# Mutating a minibinder against an Acetobacteraceae DNA-binding protein

The target is a DNA-binding protein from Acetobacteraceae.

Target sequence: MNRTASPISASIQDAVKMSGIGRTTLYGLLSQGKIKARKCGRRTLIMVDSLESYINSLPYHQPDGRQVSD

Starting binder: HNYFKALSPEELEGLSEGERRELVRIARELERKVKKAKTPEEAEEAFNEVMDKYIDEYVGTSFFKPIHKVLMNILRKRMARLEAAAAAQ

Folding the sequences together gives this model.
Amino acid sequence: MNRTASPISASIQDAVKMSGIGRTTLYGLLSQGKIKARKCGRRTLIMVDSLESYINSLPYHQPDGRQVSD
Amino acid sequence: HNYFKALSPEELEGLSEGERRELVRIARELERKVKKAKTPEEAEEAFNEVMDKYIDEYVGTSFFKPIHKVLMNILRKRMARLEAAAAAQ
């Protein structure tokens, strides 16, 4: 599958758009250290690889309610 | 108002006096905004406005997590009140 280069980092607003995770939840993930950010001047940059890693750790939806997370 | 109840004793002891005063100012800012909220969604928007205002200054510092914990506690309490009020109708 051919793709343009993915961003290395994202603003909070762009992280919401690309992940589908709400802003309130993203702040919680930052606070807990589950996703990572760096400062660039006065800007906060969410590290996209950490956001991807967090998403990849989430359980899949199961029709009967069981959790499968591997 | 004891905003520091949201923090463990170790977290509270780790804050300088200036950080404690700043945390109270930030907490009061959110309290003022959430008192105007009429729905849980409005309260959440107020929380995010305050977080947006301070994240660039405090992300990457040890002060960020205490800020988040105190503000999240304020949000949760306000949302619970709004949800209880809606259920009583």

All structures and binding effects here are computed, and only experiments could confirm them.

## 1. E44R+D52F

Problem: On binder helix 3, E44 hydrogen-bonds to target T24, while D52 salt-bridges target R23 and hydrogen-bonds to target Y27. Determine whether predicted binding rises after E44R+D52F.

Solution: No, it falls, and the starting design remains the template. R44 and F52 only graze T24 and Y27, respectively. Removing two acids near a target arginine probably costs favorable polar interactions.

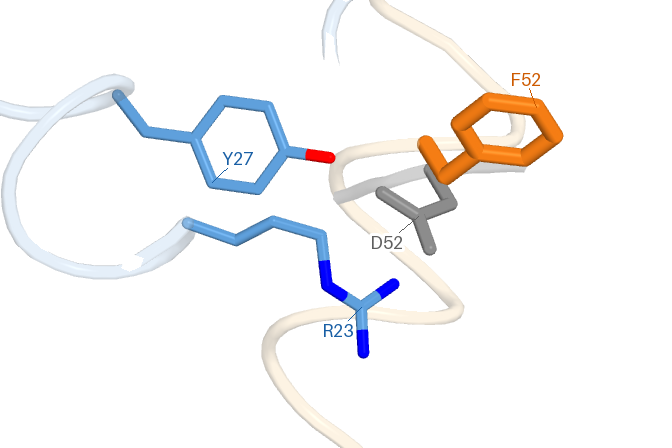
D52F beside target R23 and Y27, with the old side chain gray, the new one orange and target residues blue. In every panel, a dashed line is a polar contact in that particular model; only those that persist from model to model count as bonds in the text.

## 2. P9A+H68N

Problem: Binder P9, in helix 1, has no steady target contact. H68, in helix 4, packs against target Y27, G28 and S31 and hydrogen-bonds to S31. Is P9A+H68N likely to hurt the interaction?

Solution: Yes, it likely does. N68 keeps the hydrogen bond but leaves Y27 and G28, suggesting that the ring's packing matters too.

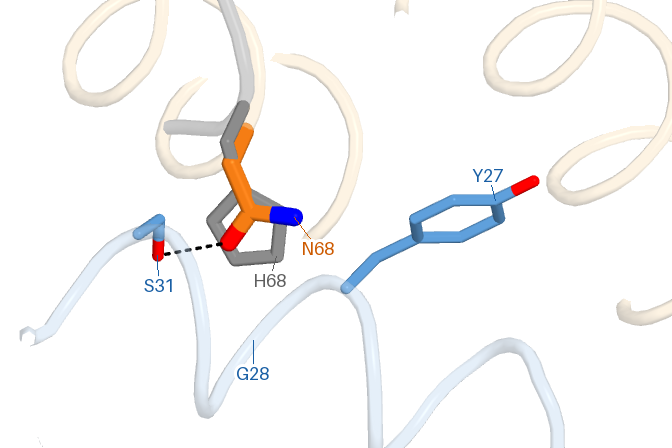
H68N with target Y27, G28 and S31.

## 3. E49Q+K65R

Problem: Binder E49, in helix 3, makes no lasting target contact, and K65, in helix 4, brushes target S31. Is predicted binding better after E49Q+K65R, or not?

Solution: Not better; it is about the same, so the template stays. R65 hydrogen-bonds to S31, but weakened contacts with target R23 and K39 may offset that.

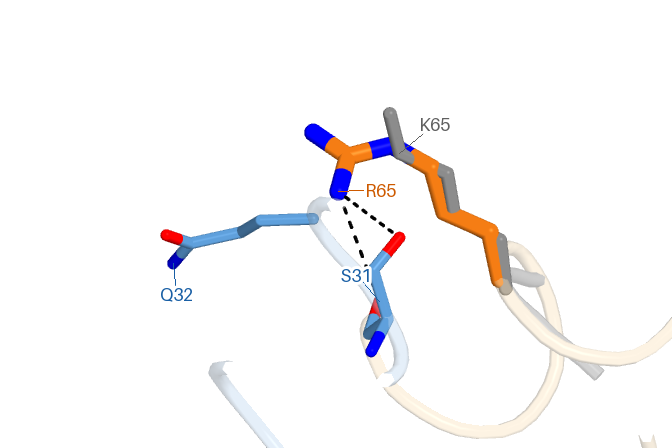
K65R near target S31 and Q32.

## 4. F47Q+F64L

Problem: Binder F47, in helix 3, rests on target T24, and F64, in helix 4, on target L30 and S31. Does F47Q+F64L sacrifice predicted binding strength?

Solution: Yes, a great deal. Q47 hardly reaches T24, while L64 keeps the same partners. Losing broad aromatic surfaces may explain the drop, though neither mutation is tested alone.

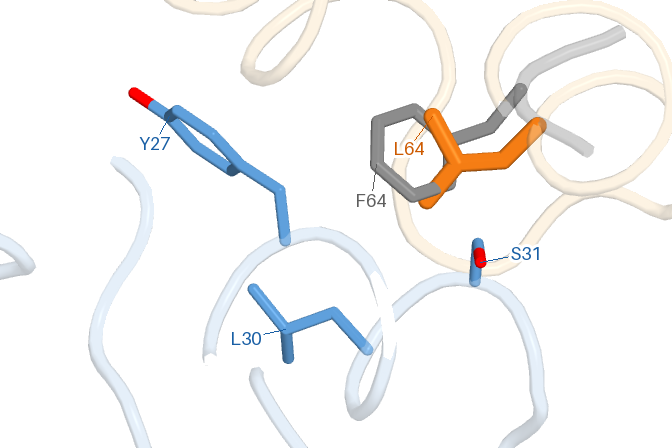
F64L with target Y27, L30 and S31.

## 5. E44F+D56G

Problem: Binder E44 bonds to target T24. D56, also in helix 3, hydrogen-bonds to target T44, makes a backbone hydrogen bond with K39 and lies against R42 and R43. Could E44F+D56G cost the binder some grip?

Solution: Yes, the predicted grip loosens sharply, and no reliable bound structure emerges. Both polar anchors are removed, and glycine may also destabilize the helix.

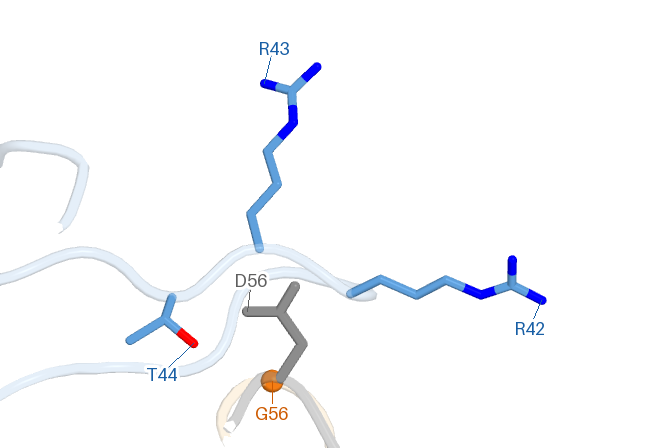
D56G near target R42, R43 and T44.

## 6. I55V+M72Y

Problem: Binder I55, in helix 3, packs against target Y27 and T44, and M72, in helix 4, skims target T24. Is I55V+M72Y better, worse or the same for predicted binding?

Solution: Better, and this variant becomes the template. V55 keeps both partners and adds target I12, while Y72 still only skims T24. The smaller hydrophobe may settle in more snugly, but the credit belongs to the pair.

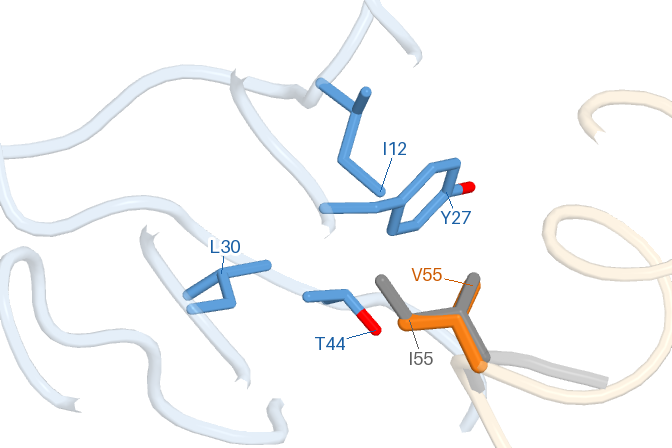
I55V among target I12, Y27, L30 and T44.

## 7. G18A+H68V

Problem: Binder G18, in helix 2, has no steady target contact, while H68 spans target Y27, G28 and S31. Determine whether predicted binding rises after G18A+H68V.

Solution: No, it falls. V68 touches only S31 and has no side-chain group for hydrogen bonding, so it probably lacks both histidine's reach and its polarity.

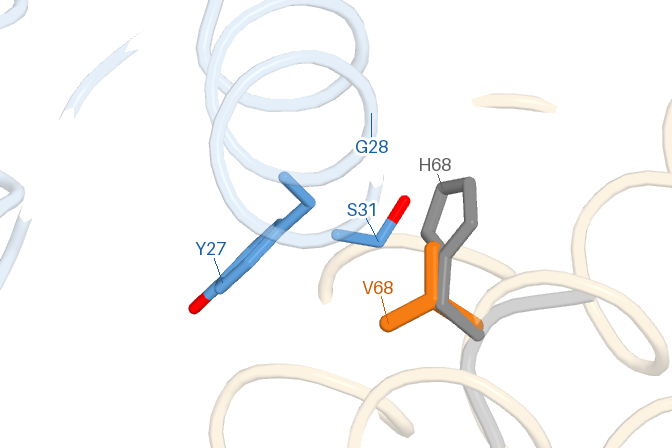
H68V with target Y27, G28 and S31.

## 8. N48D+Y72F

Problem: Binder N48, in helix 3, leans on target R23 and hydrogen-bonds to target T24, which binder Y72 grazes. Would you expect N48D+Y72F to hurt the interaction?

Solution: Yes, it likely hurts. D48 engages T24 more fully and F72 still grazes it, but binder E44 loses its hold there. The neighboring acids may compete for one site.

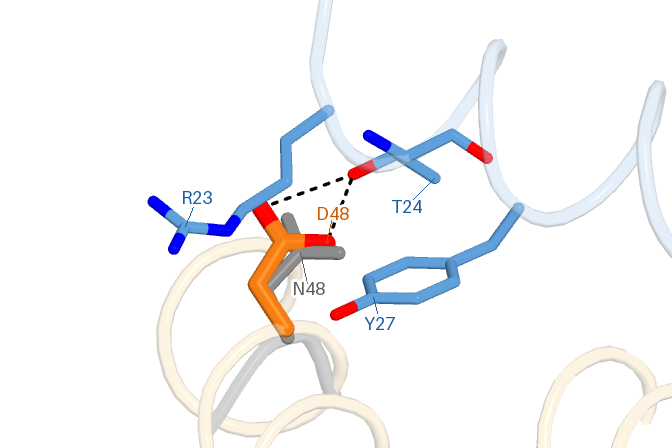
N48D with target R23, T24 and Y27.

## 9. E44P+D56V

Problem: Binder E44 bonds to target T24, and D56 engages target K39 and R42 through T44. Is predicted binding better after E44P+D56V, or not?

Solution: No, it's worse. P44 scarcely meets T24. V56 keeps a backbone hydrogen bond with T44 and takes over target I12 and Y27 from binder V55. That packing apparently cannot replace the acids' polar contacts, and proline may strain the helix.

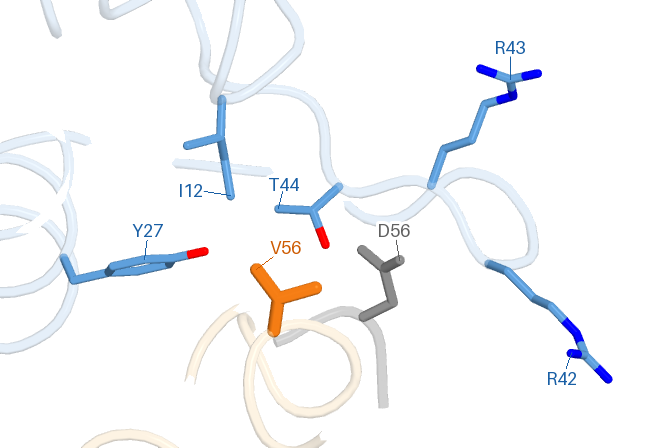
D56V with target I12, Y27, R42, R43 and T44.

## 10. F47K+F64Q

Problem: Binder F47 covers target T24, and F64 covers target L30 and S31. Does F47K+F64Q sacrifice predicted binding strength?

Solution: Yes, severely, and the complex cannot be modelled with confidence. Flexible polar side chains are probably poor substitutes for rings that shield nonpolar surface.

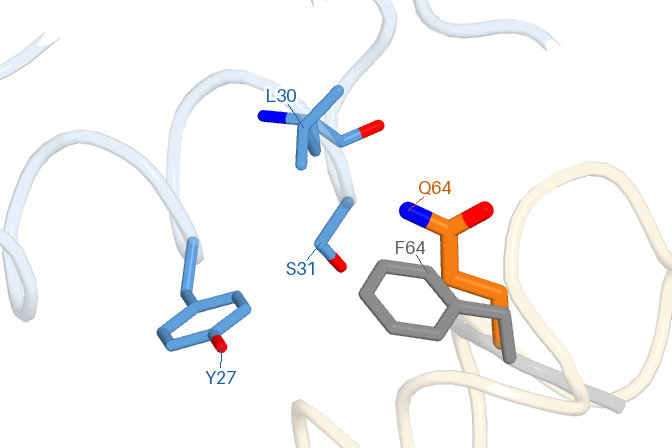
F64Q, laid onto the template's pose, with target Y27, L30 and S31.

## 11. F47K+D56A

Problem: Binder F47 sits on target T24, while D56 hydrogen-bonds to target T44 beside R42 and R43. Could F47K+D56A cost the binder some grip?

Solution: Yes, the computed grip is far looser, with no dependable binding position. Helix 3 plausibly loses a packing anchor and a polar anchor at once.

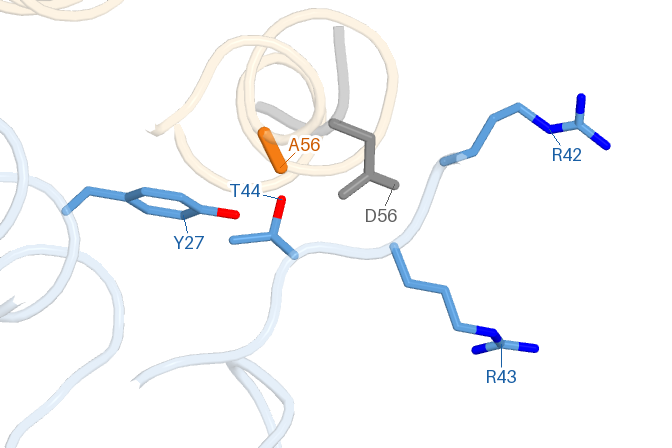
D56A with target Y27, R42, R43 and T44.

## 12. M51V+H68Y

Problem: Binder M51, in helix 3, packs against target Y27, as does H68, which also touches G28 and bonds to S31. Is M51V+H68Y predicted to bind better than the template, worse or the same?

Solution: Worse. V51 still meets Y27. Y68 keeps histidine's packing but hydrogen-bonds to the backbone of target T24 and G28 instead of to S31. Binder V55 loses target I12 and Y27, so the changed sizes may unsettle the fit.

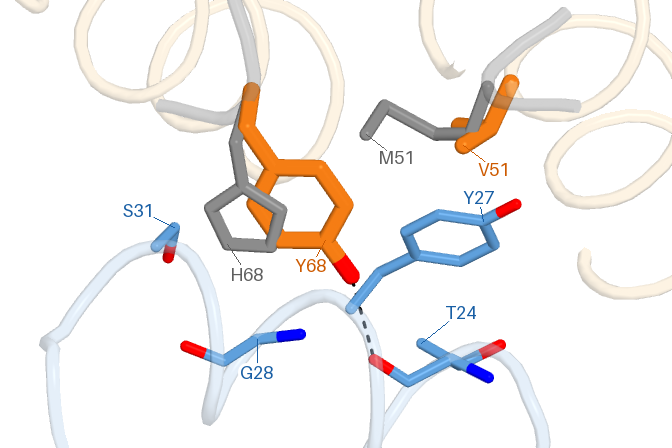
H68Y and M51V with target T24, Y27, G28 and S31.

## 13. F47T+V55S

Problem: Binder F47 contacts target T24, and V55 nestles against target I12, Y27 and T44. Determine whether predicted binding rises after F47T+V55S.

Solution: No, it falls steeply, leaving no trustworthy model of the complex. Small hydroxyl-bearing side chains probably bury too little nonpolar surface here.

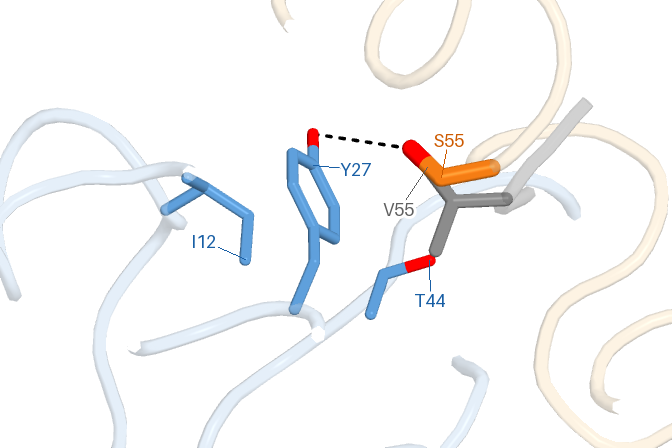
V55S with target I12, Y27 and T44.

## 14. T61S+H68T

Problem: Binder T61, in the loop before helix 4, has no steady target contact. H68 lies across target Y27, G28 and S31. Is T61S+H68T likely to hurt the interaction?

Solution: Yes, it likely hurts badly. T68 touches only S31, without a hydrogen bond, and binder E44, V55 and F64 also lose contacts. The short side chain may let the interface shift.

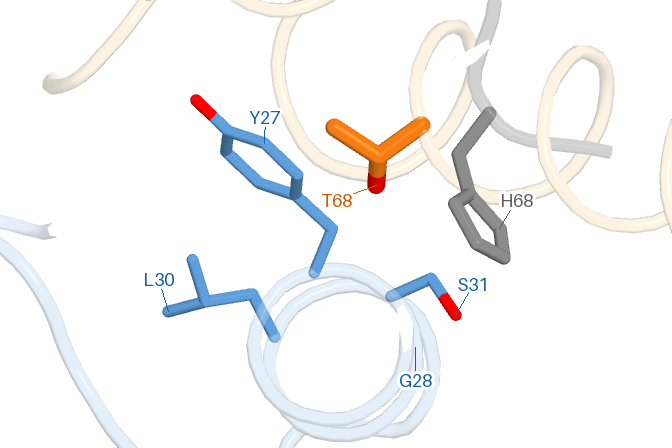
H68T with target Y27, G28, L30 and S31.

## 15. D52E+F64M

Problem: Binder D52 links target R23 and Y27, while F64 packs against target L30 and S31. Is predicted binding better after D52E+F64M, or not?

Solution: No, it's much worse. E52 keeps the salt bridge but drops the Y27 hydrogen bond, M64 leaves L30, and binder H68 loses its bond to S31. Preserving charge and hydrophobicity seems insufficient when length and shape change.

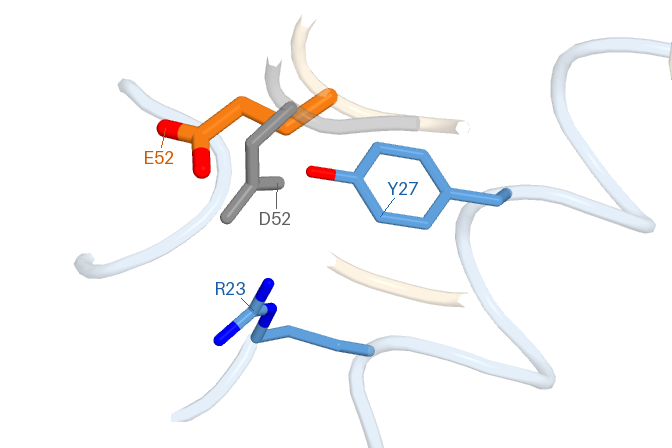
D52E with target R23 and Y27.

## 16. G60L+F63V

Problem: Neither binder G60, in the loop after helix 3, nor F63, in helix 4, steadily touches the target. Does G60L+F63V sacrifice predicted binding strength?

Solution: No, strength improves, and this variant becomes the template. L60 packs against R38 and K39 on a target strand, while V63 makes no steady contact. Leucine probably covers the nonpolar stems of those basic side chains, although V63 may contribute indirectly.

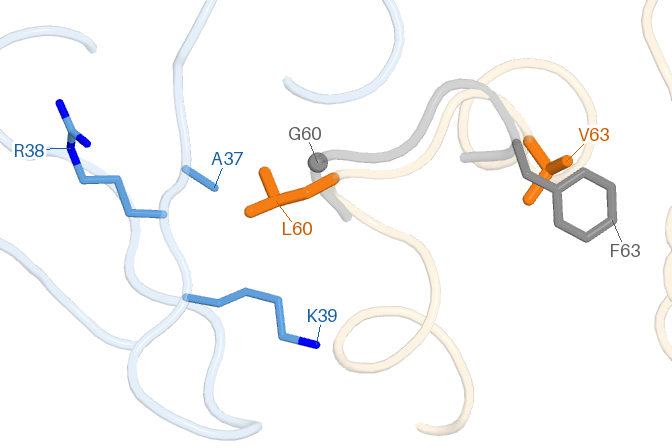
G60L and F63V with target A37, R38 and K39.

## 17. E57K+T61S

Problem: Binder E57, at the end of helix 3, now only brushes target K39, and loop residue T61 has no steady partner. Could E57K+T61S cost the binder some grip?

Solution: No, the predicted grip stays about as before, and the template is kept. K57 and S61 are just as peripheral, which probably explains why even a charge reversal is tolerated.

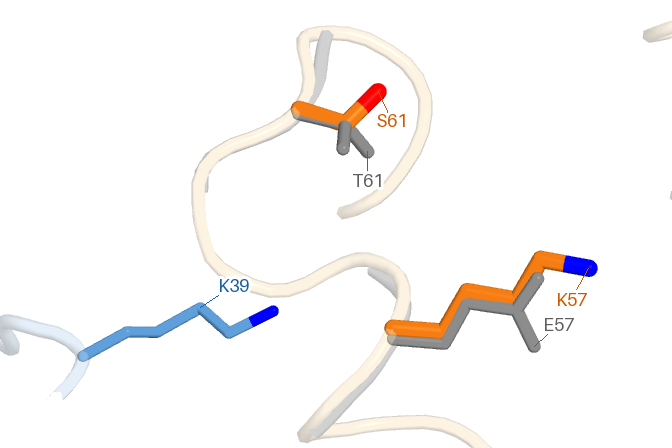
E57K and T61S with target K39.

## The resulting design

The best design carries I55V+G60L+F63V+M72Y. It is predicted to bind far better than the starting binder, with a confidently modelled interface.

Final binder: HNYFKALSPEELEGLSEGERRELVRIARELERKVKKAKTPEEAEEAFNEVMDKYVDEYVLTSVFKPIHKVLYNILRKRMARLEAAAAAQ

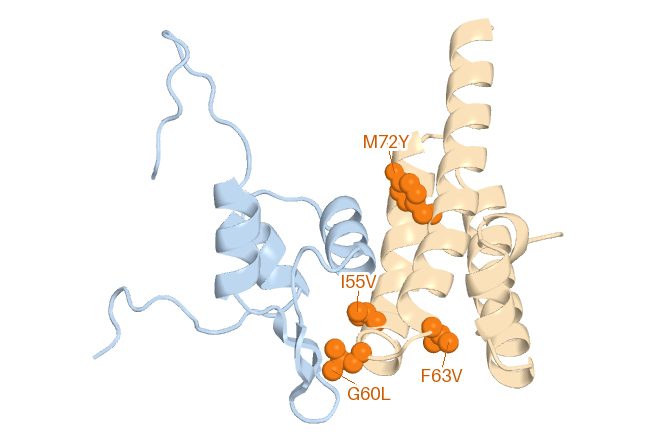
The final complex, with the target pale blue, the binder pale orange and side chains that differ from the start as orange spheres.

## What this target wants

Mutations come in pairs throughout, so preferences at single positions are inferences.

For packing, the predictions favor binder F47 on target T24 and F64 on target L30 and S31. They also favor a compact hydrophobe, V55, against target I12 and Y27, with M51 alongside, and L60 over target R38 and K39.

For polar contacts, they favor binder E44 and N48 at target T24, and short acids at binder positions 52 and 56: D52 links target R23 and Y27, and D56 bonds to target T44 beside basic residues. Binder H68 combines ring packing on target Y27 and G28 with a hydrogen bond to S31, which no tested replacement matches.

Binder positions 49, 57, 61 and 65 appear to tolerate the changes tried. The predictions argue against replacing F47, F64 or H68, stripping the anchoring acids, making position 55 polar, or assuming that a similar side chain will fit equally well.